# Antibody mutations at the interface with a MoaD/ThiS family protein

The target is a MoaD/ThiS family protein from Chloroflexota.

Target sequence: MAKTDNKPGARTMFKCVIPMYGLPREITELRQVEVELRDGAGMAEVVAALREKVPPLEGPVIRRGQDRLMEEYKFNINGHFYFDGMDFQLHPGDRIALLVPMTGG

Starting Fv, with heavy (HC) and light (LC) chains each numbered sequentially: VH: EVQLVQSGAEVKKPGSSVKVSCKASGYTSKFDVVSWVRQAPGQGLEWMGEIIPILDRTYYAQKFQGRVTITADESTSTAYMELSSLRSEDTAVYYCARDVKGPTGIEFYWGQGTLVTVSS VL: NFMLTQPHSVSESPGKTVTISCTRSSGNIGYYDNQWYQQRPGSAPTTVIYRNNKRPSGVPDRFSGSIDSSSNSASLTISGLKTEDEADYYCQSADDSTDAWVFGGGTKLTVL

Predicted starting complex, target first:
Amino acid sequence: MAKTDNKPGARTMFKCVIPMYGLPREITELRQVEVELRDGAGMAEVVAALREKVPPLEGPVIRRGQDRLMEEYKFNINGHFYFDGMDFQLHPGDRIALLVPMTGG
Amino acid sequence: EVQLVQSGAEVKKPGSSVKVSCKASGYTSKFDVVSWVRQAPGQGLEWMGEIIPILDRTYYAQKFQGRVTITADESTSTAYMELSSLRSEDTAVYYCARDVKGPTGIEFYWGQGTLVTVSS
Amino acid sequence: NFMLTQPHSVSESPGKTVTISCTRSSGNIGYYDNQWYQQRPGSAPTTVIYRNNKRPSGVPDRFSGSIDSSSNSASLTISGLKTEDEADYYCQSADDSTDAWVFGGGTKLTVL
């Protein structure tokens, strides 16, 4: 039997659409931004992709010179919030948004 | 073309304050970050702090905390740095710098510098 | 809080290549952007490298930047040296806890 490479995502890039709300939308003038990510991308990789695709986010939204969000921003992935210092693995089909939580924190 | 023009040289007495201005002309964005850096005679560069004007958010180097105030007026594209309780060791050239997001990425612009001399 | 260490001076002949090092004392060089600034005597600094290896518009491609994780350092390389390259060069990075800029001590480049 010919061995097939059945580990999609580990080396496969996928398109990830990240909606822009609030100040990120104001800065980019876009409703959403598309980046390419590997299957299993973590927070630093997602932030790095945004820094490359939409440089104006650096400063107000992304910390200058780092692959880290400003402290008030979080990623919401499939309904769960992830903030600076937390780890996640993003997969094709996951829903991700860049948000400032409004409920007192 | 973006140009950062700073206010002129000043001579100050110890214990007084100085306020240096930095006006941008040409293309700028309200989302730019404005940084302040000083250089004492014969010395290297020293970061003082920065402001993100759209957020009205400032960050200061620990060394200057309590003596420095950085502000911006977006309507005139002007940033300000005020340093209080001046000492002779505050004699330096004070620079502003601005990250300007352009079509090929980030372009970095520096003002011409403002010499502040603190002497009795 | 950390330091960036540069050689005090370097020299090289016109047409040759020079490399200026910038060693980070703590933290990982690869986690933070590294910038390089050129300052000619009596002039304001200008940015020659940002984000480790990117050139602002107008900076000649004979200027290049790199990082090396094994030595925890950034490097500025200038090929085809010209007399106009004679200047002080500063590296700069950020503190991970305070976001403060930290500059290296500067390197005086002499083109003989």

All structures and outcomes here are computed predictions, untested by experiment.

## The light-chain loops and CDR-H3

Could LC D33N with LC W101L boost the binder's predicted affinity?

Result: No, predicted binding falls sharply, and the start remains the parent sequence. LC D33 forms a salt bridge with target R51 and a backbone hydrogen bond with target G65, while LC W101 rests against target R64. The mutant cannot be placed reliably on the target, and the two mutations' effects cannot be separated.

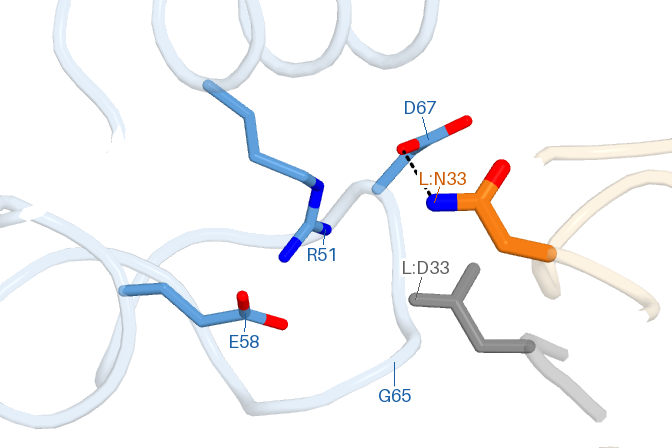
LC D33N, with the old side chain gray, the new one orange, and target R51, E58, G65 and D67 blue. These views use one predicted model apiece and draw its polar contacts as dashes; the text follows the consensus of the predictions, so the two can differ.

Which better describes the HC G105T design: a stronger predicted binder than the parent sequence, or a weaker one?

Result: A stronger predicted binder, so the mutation is kept. Glycine grazes target P55, whereas threonine grazes target P56. Elsewhere, LC R51 gains a hydrogen bond to the backbone of target R51. Threonine may help by making the loop less flexible.

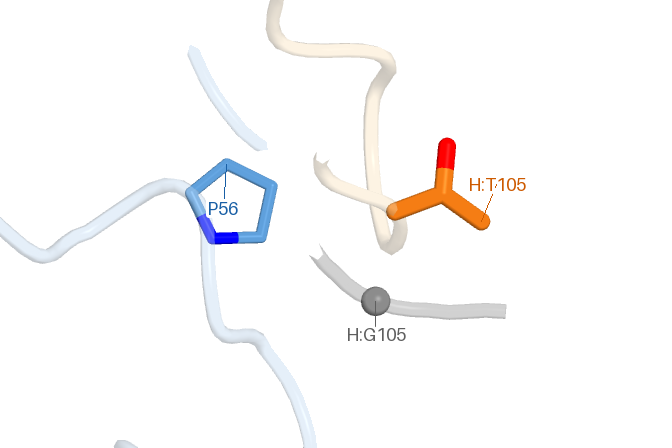
HC G105T near target P56, with the old binder laid onto the new pose.

Suppose HC G102T and LC Y31N are present. Is the antibody expected to become a poorer binder?

Result: No, a better one is predicted, and both mutations carry forward. HC 102 goes from brushing target I27 and P56 to brushing only P56. LC 31 stays at the fringe of target G65 and Q66. These faint contacts do not explain the gain.

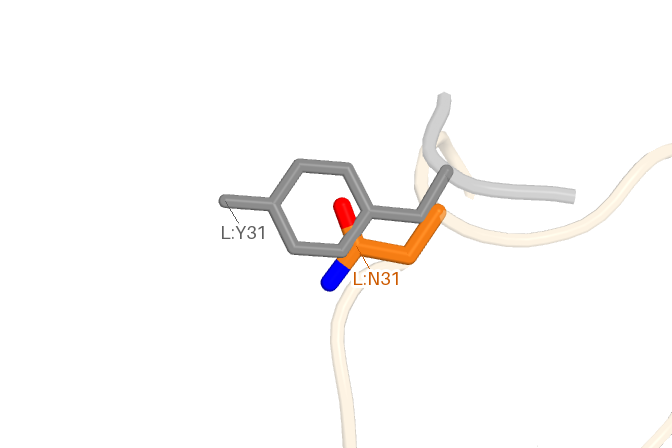
LC Y31N, with no target residue close enough to draw.

## CDR-H2, CDR-L2 and the CDR3 loops

Could HC L55F strengthen predicted binding?

Result: No, modelled binding is far weaker, and leucine stays. Both side chains lie against target P60. Phenylalanine also reaches target L23, but neighbouring HC I54 loses its contact with P60. The larger ring may disturb how the loop sits on this proline.

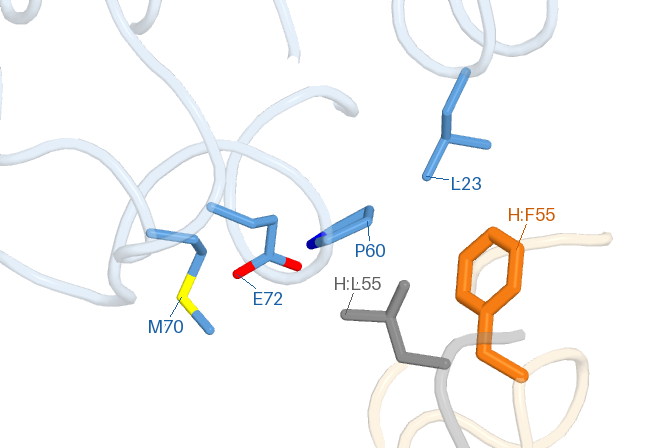
HC L55F with target L23, P60, M70 and E72.

Is the LC K54N design predicted to bind more strongly than the parent sequence, or more weakly?

Result: More weakly in the prediction, so lysine is retained. It forms a salt bridge with target E52, while asparagine finds no lasting contact. A shorter, neutral side chain probably lacks both the reach and the charge for this glutamate.

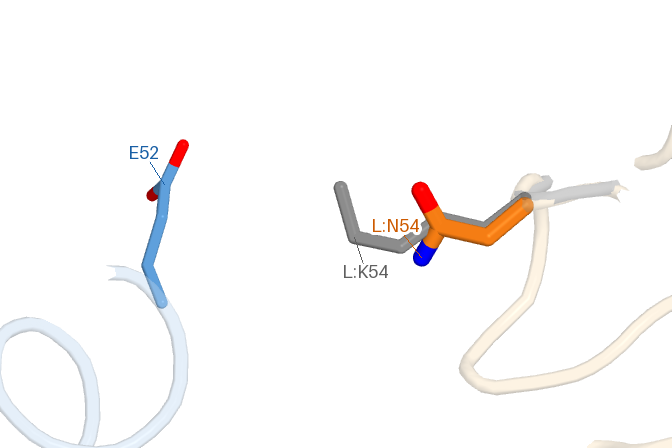
LC K54N with target E52.

Suppose HC T102A and HC T105L are introduced. Does predicted binding become poorer?

Result: Yes, it is predicted to be poorer, and both threonines stay. Each lightly touches target P56. Alanine at HC 102 skims target P55 and P56, and leucine at HC 105 has no consistent partner. Threonine's branching near the backbone may support the loop's shape, though neither mutation is isolated.

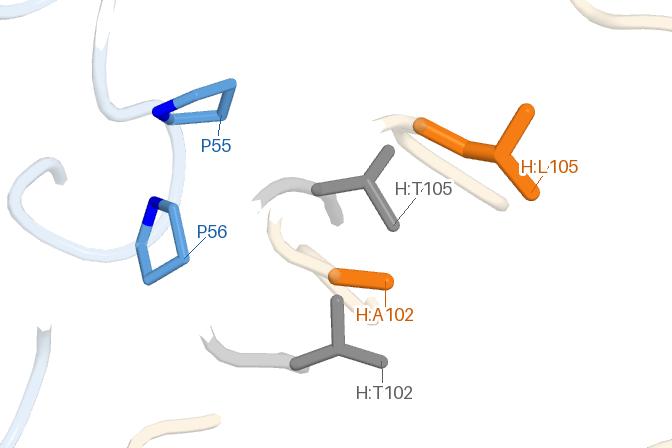
HC T102A and HC T105L with target P55 and P56.

Could HC I52V with LC D99N raise the expected affinity?

Result: No, expected affinity drops, and the parent sequence stands. HC I52 covers target G59 and P60, while the smaller valine reaches only P60. LC D99 has a salt bridge to target R63 and a hydrogen bond to Q66, whereas asparagine only brushes target R63, R64 and Q66. Lost packing, lost charge or both could be responsible.

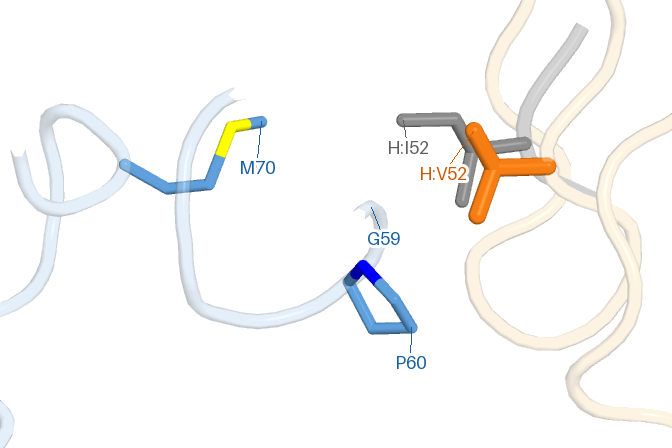
HC I52V with target G59, P60 and M70.

Which better describes the design with HC R57S and LC D96T: a stronger predicted binder than the parent sequence, or a weaker one?

Result: Neither; it is predicted to bind about equally and is not adopted. Serine gives up HC R57's packing against target M70 and salt bridge with E72. LC 96 trades a backbone hydrogen bond to target R68 for one to Q66, against which it also packs. As the pose shifts, HC F31 exchanges target L23 and E26 for P56, and HC K30 loses its salt bridge with target E26. The gains may offset the losses.

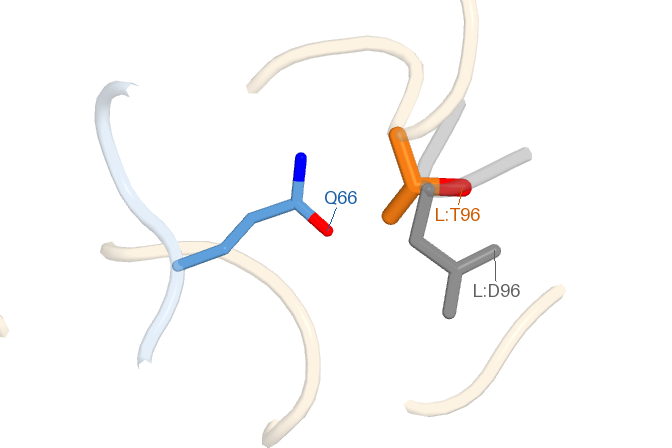
LC D96T with target Q66.

## The CDR1 loops and CDR-L3

Suppose HC F31L and LC D33S are present. Is a poorer binder expected?

Result: Yes, a far poorer one is predicted, and neither mutation is kept. In the parent sequence, HC F31 lies against target L23, E26 and I27, and LC D33 engages target R51 and G65. No dependable pose emerges for the mutant, so its contacts are unknown.

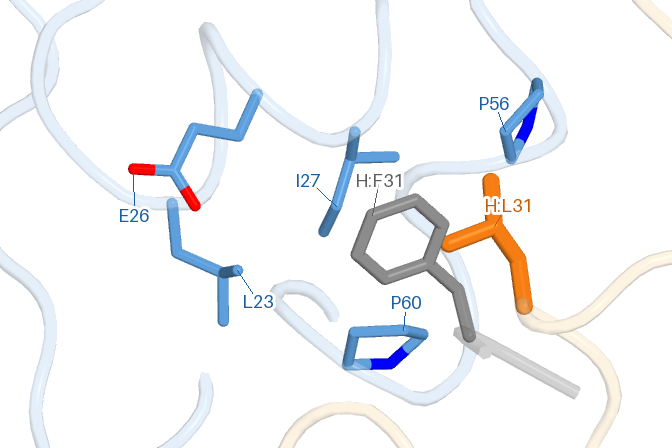
HC F31L with target L23, E26, I27, P56 and P60.

Could LC D33G alone boost predicted affinity?

Result: No, it greatly reduces predicted binding, and aspartate stays. Glycine preserves the backbone hydrogen bond with target G65 but loses the packing there and the salt bridge with target R51. New contacts from HC K101 to the target P56 backbone and from HC P103 to target T28 do not compensate. The aspartate side chain thus appears valuable despite the like charge of nearby target E58, though glycine's flexibility may add to the loss.

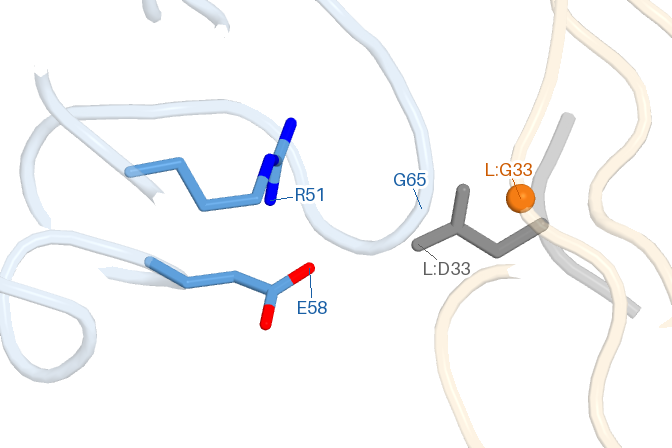
LC D33G with target R51, E58 and G65.

With LC N34V and LC A94F, is the design a stronger or a weaker predicted binder than the parent sequence?

Result: A stronger predicted binder, and it becomes the parent sequence. LC 34 has no persistent target contact before or after. Alanine at LC 94 has none either, but phenylalanine settles against target R64 and G65, plausibly filling unused space. The pose shifts: HC F31 leaves target L23 and E26 for P56, HC L55 gains target G59, HC Y59 gains target R64, and HC K30 loses its salt bridge with target E26. Either mutation may contribute.

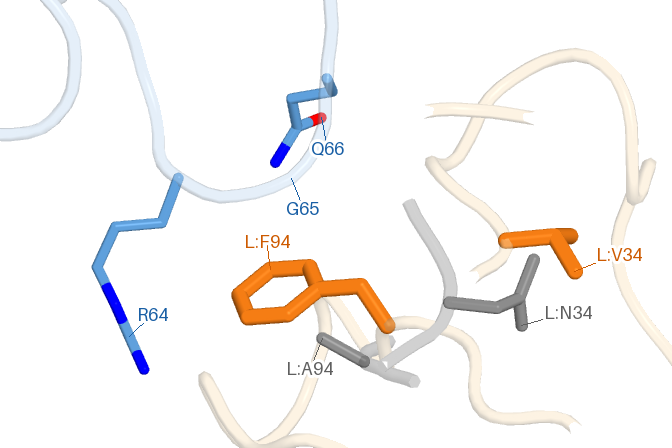
LC A94F and LC N34V with target R64, G65 and Q66.

## Heavy-chain loops near the target's prolines

Suppose HC I54L is added. Does the antibody become a poorer binder in the prediction?

Result: No, it is predicted to be about as good as before, and the parent sequence is unchanged. In this pose isoleucine has no stable target contact, and leucine merely grazes target I27. A similar side chain at the interface's edge appears to matter little.

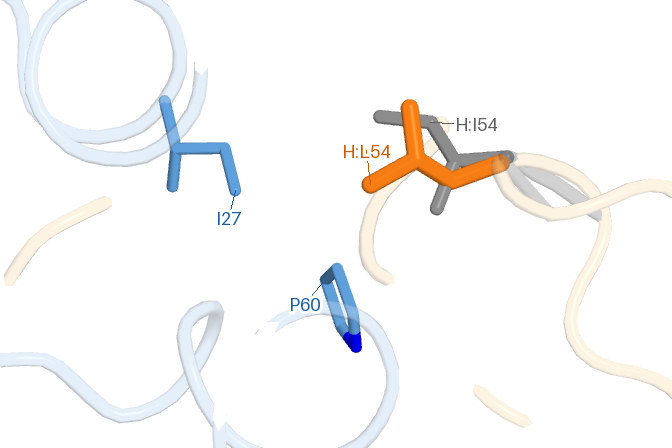
HC I54L with target I27 and P60.

Could HC I106A improve modelled binding?

Result: No, modelled binding weakens, so isoleucine remains. It presses against target P55, a contact alanine does not maintain. The pose shifts, HC L55 loses target G59, and HC K101 loses its hydrogen bond to the target P55 backbone and its packing against P56. Nonpolar bulk here probably steadies the surrounding contacts.

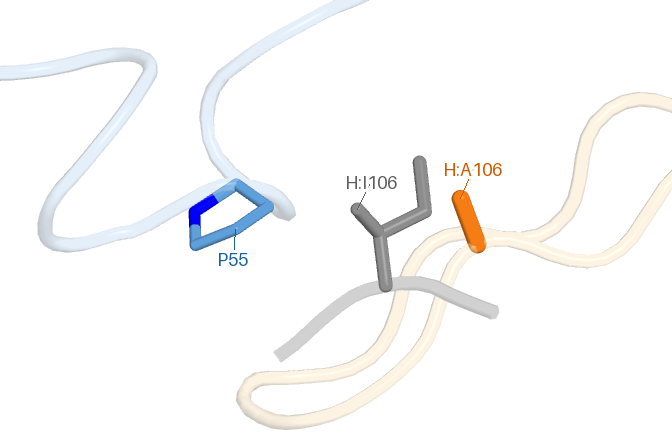
HC I106A with target P55.

## Around the target's R64 loop

Which better describes LC F94H: stronger predicted binding than the parent sequence, or weaker?

Result: Weaker predicted binding, and phenylalanine stays. Histidine gives up the packing against target R64 and G65 and only skims Q66. HC E50 gains packing against target R64, but HC K101 loses its hold on target P55. A smaller, more polar ring seems less suited to this spot.

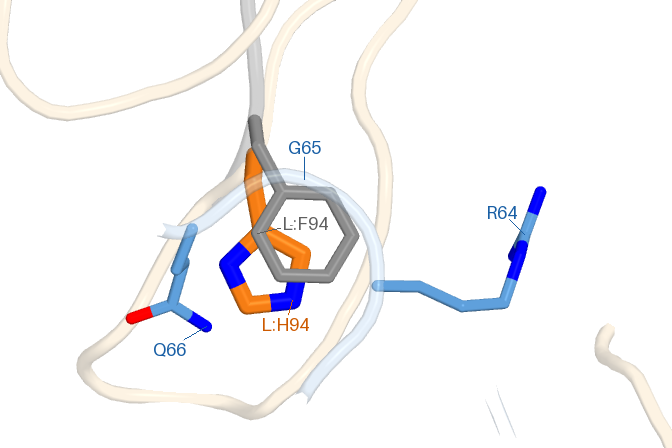
LC F94H with target R64, G65 and Q66.

Suppose LC K54R and LC F94L are present. Is binding expected to suffer?

Result: No, expected binding stays about level, and the pair is not carried forward. Arginine keeps the salt bridge with target E52, though not lysine's packing. Leucine rests against target Q66 instead of R64 and G65, and LC D99 loses a salt bridge with target R64. Preserving positive charge at LC 54 and nonpolar bulk at LC 94 may suffice, although opposing effects could cancel.

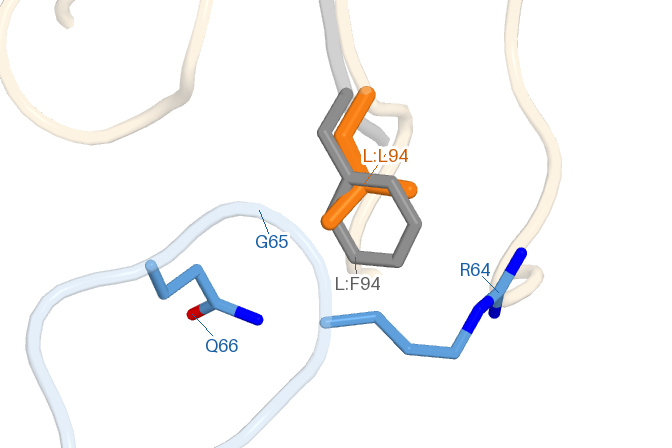
LC F94L with target R64, G65 and Q66.

Could HC E50T with LC D96T boost computed affinity?

Result: No, computed affinity falls steeply, and the parent sequence stands. HC E50 forms a salt bridge with target R64, while LC D96 forms one with target R68 and a hydrogen bond to Q66. The threonines only brush those partners. The pose shifts, returning HC K30 and F31 to their earlier contacts and removing HC L55 from target G59 and HC Y59 from target R64. Lost charge pairing is a likely cause. LC D96T was tolerated earlier, but in a different background, so HC E50T cannot take all the blame.

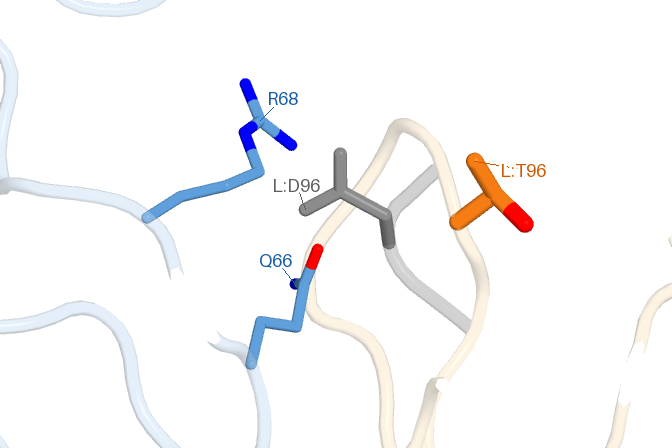
LC D96T with target Q66 and R68.

## The whole interface

The best design carries HC G102T and G105T with LC Y31N, N34V and A94F. It is predicted to bind far better than the start, and its interface is modelled with confidence.

Its sequence: VH: EVQLVQSGAEVKKPGSSVKVSCKASGYTSKFDVVSWVRQAPGQGLEWMGEIIPILDRTYYAQKFQGRVTITADESTSTAYMELSSLRSEDTAVYYCARDVKTPTTIEFYWGQGTLVTVSS VL: NFMLTQPHSVSESPGKTVTISCTRSSGNIGNYDVQWYQQRPGSAPTTVIYRNNKRPSGVPDRFSGSIDSSSNSASLTISGLKTEDEADYYCQSFDDSTDAWVFGGGTKLTVL

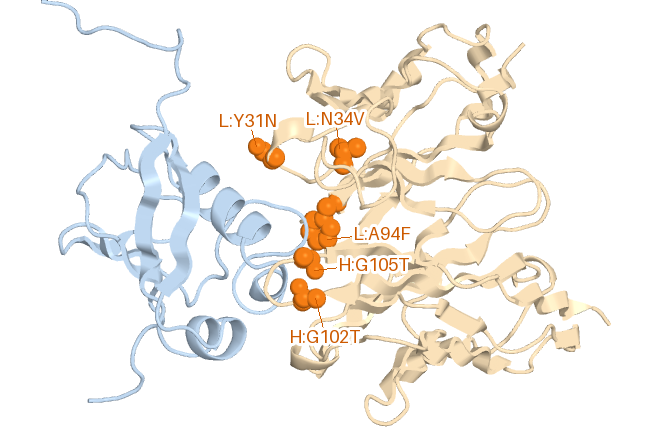
The final complex, with the target pale blue, the binder pale orange and side chains that differ from the start as orange spheres.

The predictions favor acidic side chains facing the target's arginines: LC D33 at target R51, HC E50 and LC D99 at target R64, and LC D96 at target R68. The evidence is clearest for LC D33, the only one mutated alone. Target E52 calls for a long, positive side chain at LC 54.

They also favor well-sized nonpolar groups: leucine at HC 55 against target G59 and P60, isoleucine at HC 106 against target P55, and phenylalanine, or possibly leucine, at LC 94. HC F31, Y59 and K101 and LC Y32, R51 and W101 add packing, though their separate contributions are untested. Designs with threonine at HC 102 and 105 fare well despite little direct contact there.

The predictions argue against neutralizing that acidic set or LC K54, enlarging HC L55 to phenylalanine, trimming HC I106 to alanine, or placing histidine at LC 94.